# A minibinder at the strand face of Leptospirillum ferrooxidans acylphosphatase

An arginine stands on a strand of acylphosphatase from Leptospirillum ferrooxidans, with a glutamate nearby and a leucine next to it in sequence. This strand and its neighbours form the site for a 75-residue minibinder. Every structure and every effect on binding described here is computed, and none is measured.

Target sequence: MMSETPSGRPHFPTTAVTESIIVSGHVHGVGYRAFVLSHALRLGLWGKVRNQEDKTVLVVVSGLPDAIDQLVLELQKGPFGSRVDCVLRTSLGVAGEQSGPFVIDRDL

Starting binder sequence: QEYEIDYDAKDKSFHIIVRENGTPKIFRVIPLGTGDRTAETAAKLIVKFARKRKLGPTIKKDEVLARLRKLRESQ

Folding the sequences together gives this model.
């Protein structure tokens, strides 16, 4: 995959957006959050992932829509030992200015 | 009955469309299994999320489940 090429930056064509994504299934205690972090970083996304009291995983993610779509494909697979039953996506609109990498939210 | 459920084959998901003051809110649900357990899990998730976001119409789990089952049968 060639990455630098001609024009350098984009121009902007596409506005970053934020989505709230909830993953249900057997997704606690199986390394799911680390799995999400790894793929989000690889895809240039920012946001956070955390476990929820109802045993789902919440991902709040911002970035280009195509990159978020790619993350969702990985979320459907999950790491070894997981079982993903459903992925619920909800758009939260245009992302604001963001800085900092994607993180695991430590507040459970 | 203030919401619609459609299937979008392009993104392989069910879209639940809830209108709040004329503005649509769209939830995209990707079910990853077969059978009633997956439909029930999706319905529970939709209802819980809608209640947390305080969406206008009251969405009932059994109604969502019935609609998801009908859509799957017509696929």
């Amino acid at each position: 995959m060639m990455s630098e090429t001609p024009s350098g930056r984009p121009h902007f064509p596409t506005t970053a957006v934020t989505e709230s994504i909830i993953v249900s299934g057997h997704v606690h205690g199986v390394g799911y959050r680390a799995f999400v972090l790894s793929h989000a970083l690889r895809l240039g996304l920012w946001g956070k992932v955390r476990n929820q009291e109802d045993k789902t995983v919440l991902v709040v993610v911002s970035g280009l829509p195509d990159a978020i779509d790619q993350l969702v494909l990985e979320l459907q697979k999950g790491p070894f030992g997981s079982r993903v039953d459903c992925v619920l996506r909800t758009s939260l609109g245009v992302a604001g200015e963001q800085s900092g990498p994607f993180v695991i939210d430590r507040d459970l | 009955q203030e919401y619609e459920i459609d299937y979008d084959a392009k993104d392989k998901s069910f879209h639940i469309i809830v209108r709040e003051n004329g503005t649509p809110k769209i939830f995209r649900v990707i079910p990853l299994g077969t059978g009633d357990r997956t439909a029930e899990t999706a319905a529970k998730l939709i209802v819980k999320f809608a209640r947390k976001r305080k969406l206008g119409p009251t969405i009932k789990k059994d109604e969502v489940l019935a609609r998801l089952r009908k859509l799957r049968e017509s696929q």

In the starting model, the binder's third strand and the following loop pair with the target's backbone, joining binder R28, I30 and L32 to target R89, V87 and D85, respectively. From the binder's first helix, L45 and F49 cover target I22 and L88, while K48 forms a salt bridge with target D54. Each variant is made from, and compared with, the best design so far, called the incumbent.

## The paired strand and the helix beside it

The first variant changes R to Y at position 28 and R to E at position 53. Besides its backbone bond, binder R28 forms a salt bridge with target E19 and lies against target R89 despite their like charges. Binder R53 grazes target L92. In this variant, the binder's predicted hold on the target is far weaker. No reliable pose emerges, so new contacts cannot be read. Loss of the salt bridge may contribute, but the mutations are not separated.

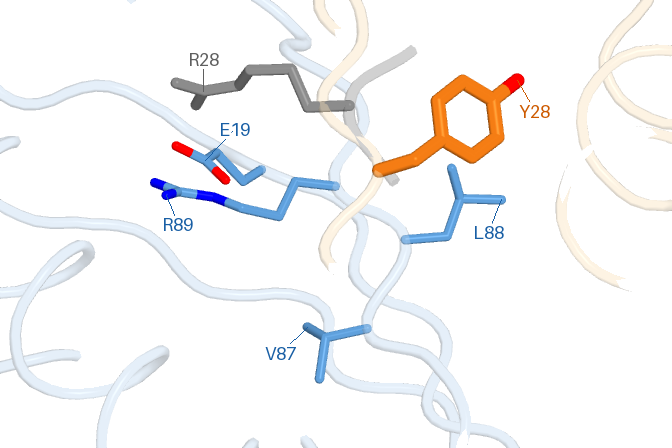
R to Y at position 28 near target E19, V87, L88 and R89, with the old side chain gray, the new one orange and target residues blue. These views use one predicted model apiece and draw its polar contacts as dashes; the text counts only contacts that most of the models share.

Next come L to V at position 45, where the leucine rests on target I22 and L88, and R to L at position 53, at the margin by target L92. Were the binder to take on both, the expected result would be essentially no change in binding. Binder V45 reaches only L88, and L53 makes no lasting contact. A smaller hydrophobic residue seems adequate at 45, and the arginine at 53 appears dispensable. The incumbent stays.

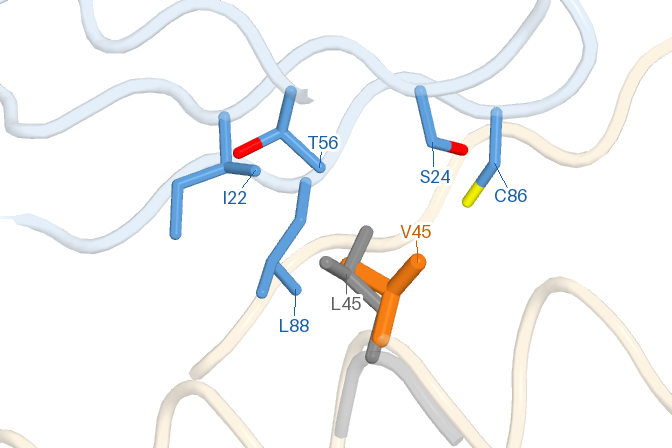
L to V at position 45, with target I22, C86 and L88.

Another variant combines K to Q at position 25 with P to L at position 31. Binder K25 has no persistent target contact, and P31 only brushes target D85 and C86. Predicted affinity improves over the incumbent, and both mutations are carried forward. Binder Q25 now lies against target T90, while L31 remains peripheral. Binder T38 also gains target D85, and F49 gains target S20. Replacing proline may let the strand settle more regularly, although the glutamine could equally be responsible.

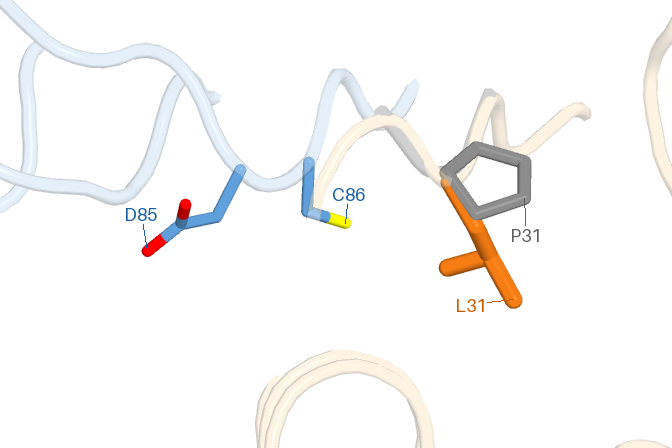
P to L at position 31, with target D85 and C86.

I to P at position 30 is tested with L to R at position 32. Binder I30 contacts target Q76 and V87, L32 contacts target Q76, V84 and D85, and both pair with the target's backbone. Following these mutations, the binder is predicted to bind far more weakly. Binder P30 still touches the target and R32 retains Q76, but the backbone bonds to V87 and D85 disappear. Proline has no amide hydrogen to donate, so it plausibly disrupts the pairing here and at the nearby loop.

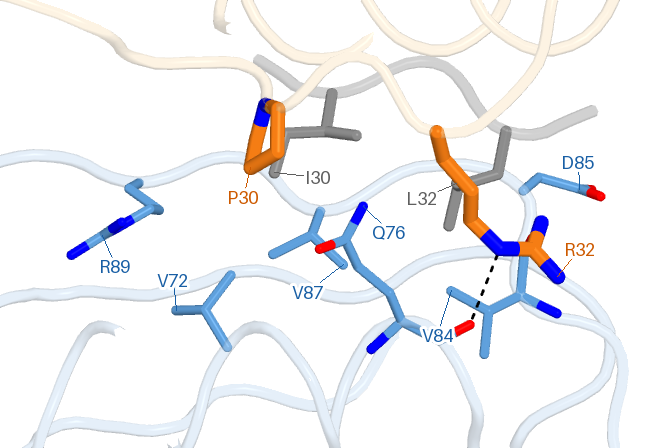
I to P at position 30 and L to R at position 32, with target Q76, V84, D85 and V87.

R to L at position 28 removes the binder's charged partner for target E19 and is accompanied by R to E at position 53, near target L92. The modelled complex shows severely impaired binding. Binder L28 keeps the backbone bond to target R89 but loses the side-chain contacts, and E53 has no stable partner. Backbone pairing at 28 seems insufficient by itself, though the glutamate may share in the loss.

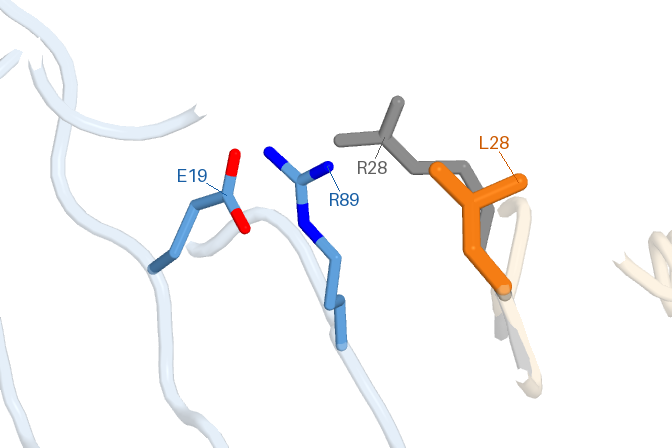
R to L at position 28, with target E19 and R89.

## The helices and their packing

L to F at position 65 alters a residue in the binder's second helix that has no regular contact with the target. In this variant, the binder's predicted hold is stronger, and it becomes the incumbent. Binder F65 also stays off the target. Elsewhere, binder V29 now meets target L88, and binder R37 approaches the like-charged target R83. The larger ring may adjust the binder's own packing, but direct contacts do not explain the gain.

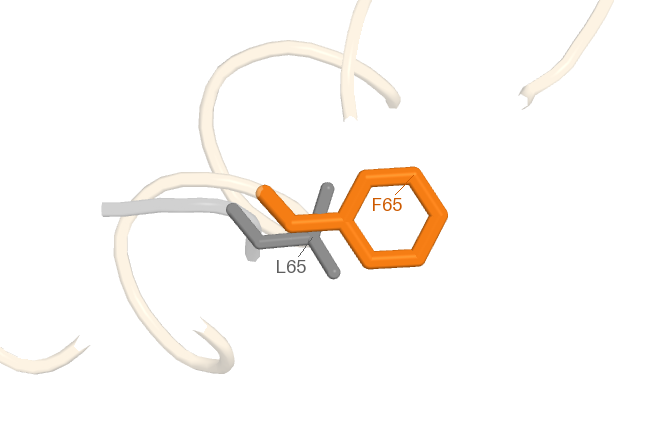
L to F at position 65, with no target residue close enough to be drawn.

R to A at position 28 is paired with A to L at position 42. The arginine engages target E19 and R89, whereas the alanine scarcely reaches target C86. Were the binder to adopt both, the predicted result would be a large loss of binding. Binder L42 presses on C86, A28 moves onto target L88, and the backbone bond to R89 passes to binder V29. The strand appears to slip out of register, through the missing arginine, the added bulk or both.

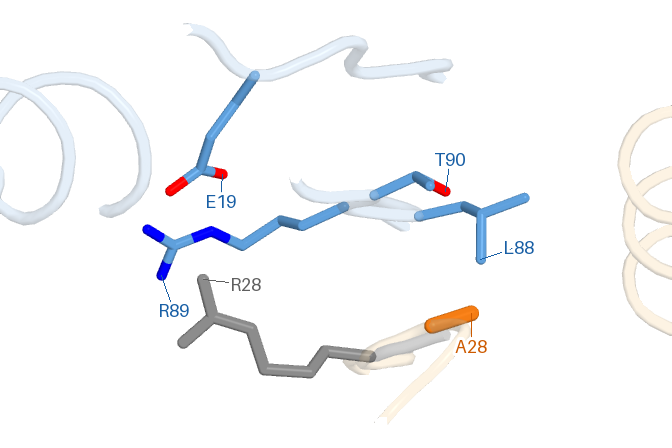
R to A at position 28, with target E19, L88, R89 and T90.

A further variant carries L to N at position 32 and A to G at position 42. Binder L32 lies across target Q76, V84 and D85, and A42 skims target C86. Predicted affinity shows no real departure from the incumbent, which is retained. Binder N32 preserves the backbone bond to D85 and adds hydrogen bonds to the backbones of Q76 and V84. G42 remains marginal, while binder T41 meets C86. Polar bonds may compensate for the leucine's hydrophobic contact.

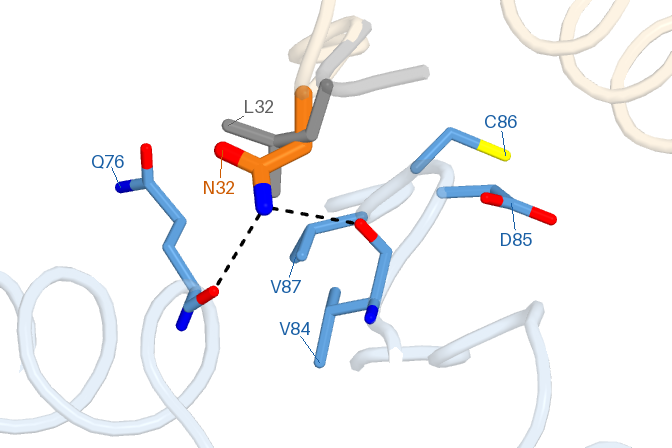
L to N at position 32, with target Q76, V84 and D85.

A to V at position 42, again beside target C86, comes with F to M at position 49, where the ring covers target S20, I22 and T90. Following this pair, the binder is expected to bind more weakly. Binder V42 makes fuller contact with C86, and M49 trades S20 for target L88. A branched residue may crowd the helix against the target, or flexible methionine may fit less well than a flat ring.

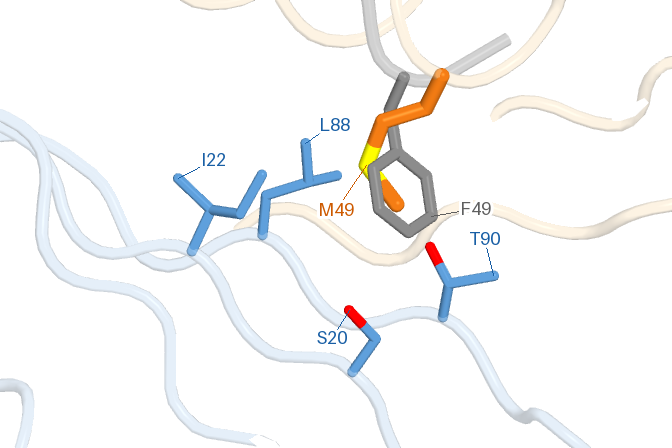
F to M at position 49, with target S20, I22, L88 and T90.

## The loop and the strand leading into it

G to N at position 33 adds a side chain where the binder's loop only just touches target D85. The complex shows impaired binding in the prediction. Binder N33 nevertheless forms a hydrogen bond with D85, and binder R37 leaves target R83. These seemingly favorable changes do not account for the decline. The loop may depend on glycine's backbone freedom.

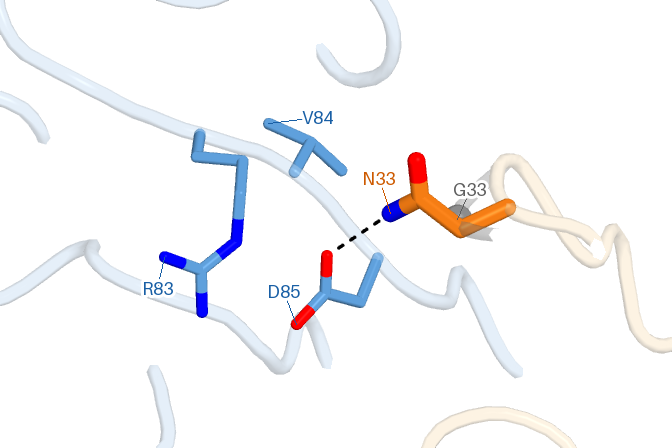
G to N at position 33, with target R83, V84 and D85.

L to R at position 32 is now tested alone, replacing the leucine that spans target Q76, V84 and D85. The binder's modelled hold is about unchanged, and the incumbent stays. Binder R32 keeps those contacts and the backbone bond to D85, and adds a hydrogen bond to the backbone of Q76. Its long aliphatic stem probably stands in for leucine. This points to proline at 30 as the main cause of the earlier loss.

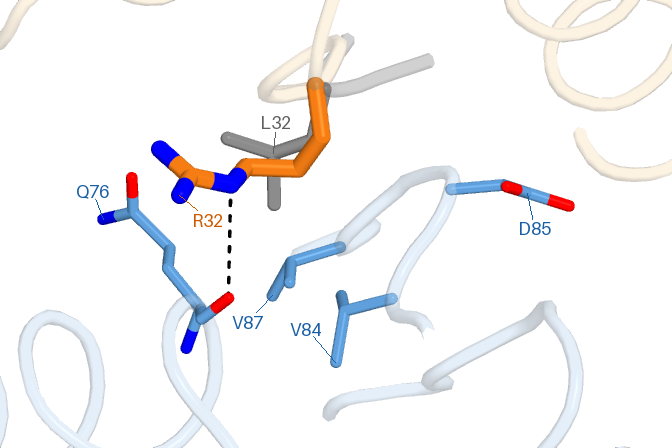
L to R at position 32, with target Q76, V84, D85 and V87.

R to E at position 28 reverses the binder's charge between target E19 and R89, both of which the arginine contacts. Were the binder to take on this mutation, the result would be a steep predicted loss of binding. Binder E28 keeps the backbone bond and forms a salt bridge with R89, but the bridge to E19 is gone and binder F27 loses target L88. Pairing with the nearby positive charge apparently cannot replace what arginine supplies.

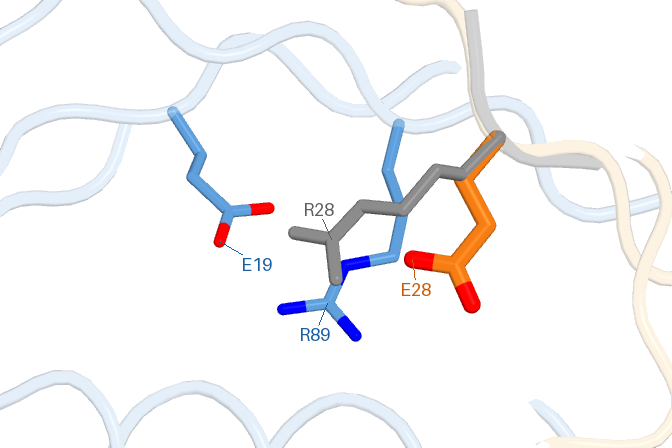
R to E at position 28, with target E19 and R89.

The same R to E at position 28 is then combined with I to H at position 30, where isoleucine touches target Q76 and pairs with target V87. Predicted affinity declines sharply from the incumbent. Binder H30 retains both interactions and adds a hydrogen bond to Q76, while E28 again bridges to target R89. The glutamate suffices to explain the loss, leaving histidine's own effect unresolved.

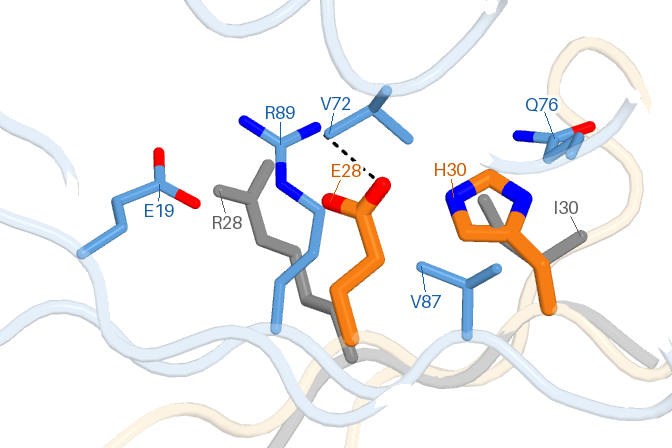
I to H at position 30 and R to E at position 28, with target E19, Q76, V87 and R89.

## The first helix and the flanking strand contacts

R to Y at position 37 is made together with A to R at position 66. Binder R37 sits near the like-charged target R83, and A66, in the second helix, has no consistent target contact. Following these mutations, the binder is predicted to bind more strongly, and both enter the incumbent. Binder Y37 rests on target D85, R66 stays clear of the target, and F49 loses target I22. Exchanging repulsion for aromatic packing is a plausible reason, although an indirect contribution from R66 remains possible.

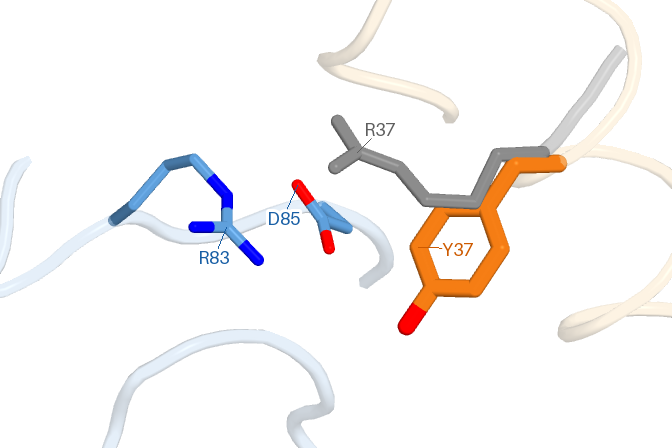
R to Y at position 37, with target R83 and D85.

T to E at position 41 replaces a small residue on the binder's first helix that lightly touches target S24. The computed complex shows greatly impaired binding. No dependable pose is obtained, so the cause is uncertain. A longer, negative side chain may be hard to accommodate between the helix and the target, especially with target D85 nearby.

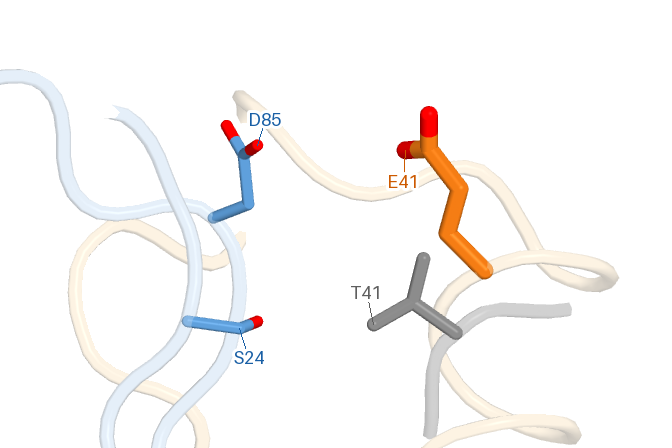
T to E at position 41, laid onto the earlier design's pose, with target S24 and D85.

K to G at position 12 accompanies V to I at position 29. Binder K12, in the second strand, has no sustained target contact, whereas V29 rests on target L88. In this variant, the binder's predicted hold is weaker. Binder I29 reaches target C86 as well, and G12 stays away from the target. The first helix rearranges its contacts, with F49 gaining target I22 and L88 while Y37, L45 and I46 lose target D85, I22 and L88, respectively. The larger residue may displace the helix, or glycine may loosen the fold.

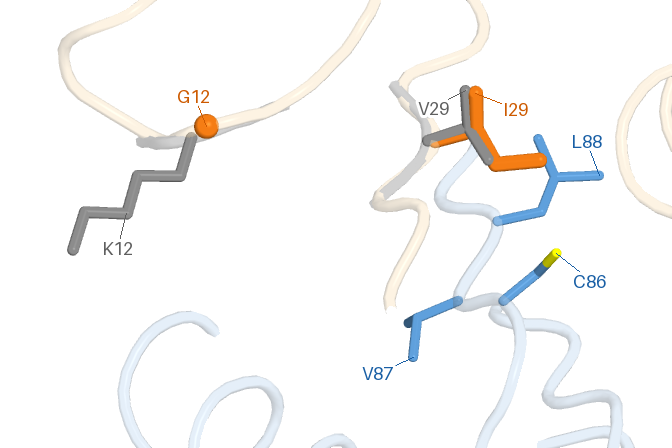
V to I at position 29 and K to G at position 12, with target C86, V87 and L88.

R to E at position 28 is next joined by L to N at position 32, where leucine covers target Q76, V84 and D85. In this incumbent, binder R28 still lies against target R89 but no longer bridges steadily to E19. With both mutations, the expected result is a large loss of binding. Binder E28 bridges to R89, N32 bonds to the backbone of Q76, and Y37 loses D85. Since asparagine was tolerated earlier, glutamate is the likelier cause, and arginine's value probably extends beyond the E19 salt bridge.

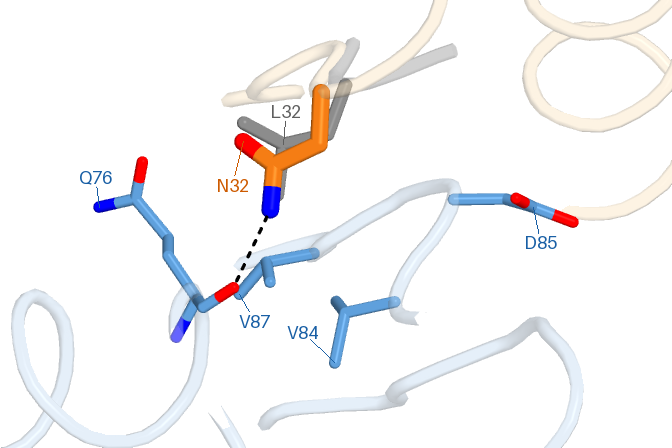
L to N at position 32, with target Q76, V84, D85 and V87.

I to N at position 26 is combined with G to Y at position 33. Binder I26 grazes target R89, T90 and S91, and G33 grazes target D85. Predicted affinity falls far below the incumbent's. Binder N26 gains a backbone bond with S91, and Y33 lies on target R83 and D85, while Y37 loses D85. The new ring may displace Y37 or strain the loop, consistent with the earlier glycine replacement, but N26 may also contribute.

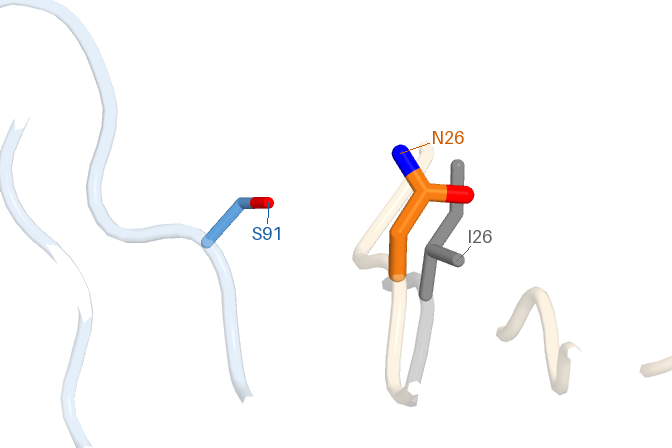
I to N at position 26, with target S91.

## The assembled interface

The best design overall carries K to Q at position 25, P to L at 31, R to Y at 37, L to F at 65 and A to R at 66. Its interface is modelled with confidence, and its predicted binding is far better than the starting design's.

Final binder sequence: QEYEIDYDAKDKSFHIIVRENGTPQIFRVILLGTGDYTAETAAKLIVKFARKRKLGPTIKKDEVFRRLRKLRESQ

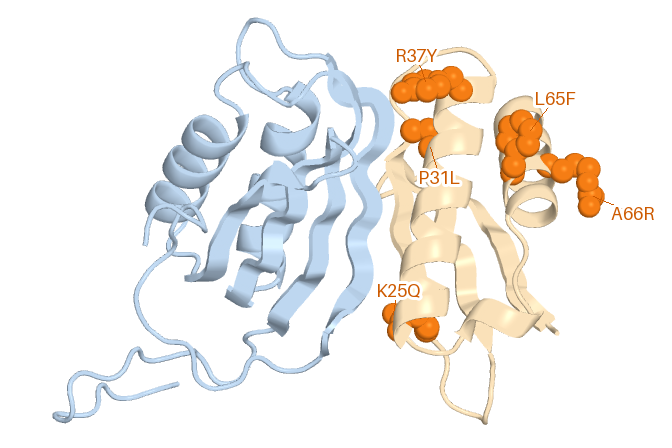
The whole final complex, with the target pale blue, the binder pale orange and side chains that differ from the start as orange spheres.

## What the target wants from a binder

The predictions favor unbroken backbone pairing of binder positions 28, 30 and 32 with target R89, V87 and D85. Position 28 calls for arginine, since every variant replacing it fares far worse, even when a new salt bridge forms. Position 30 works with isoleucine and should keep its amide hydrogen. Position 32 accepts leucine, arginine or asparagine while the pairing survives.

Beside this strand, the favored design covers target I22, L88 and T90 with hydrophobic side chains at binder positions 27, 29, 45, 46 and 49, and pairs binder K48 with target D54. Binder Y37 and T38 lie against target D85. Phenylalanine at 65 helps without touching the target, while Q25 with L31, and Y37 with R66, are supported only as pairs.

The predictions argue against proline at 30, glutamate at 41 and replacement of glycine at 33, and more tentatively against enlarging positions 29 and 42. An added hydrogen bond or salt bridge does not by itself signal better predicted binding at this site.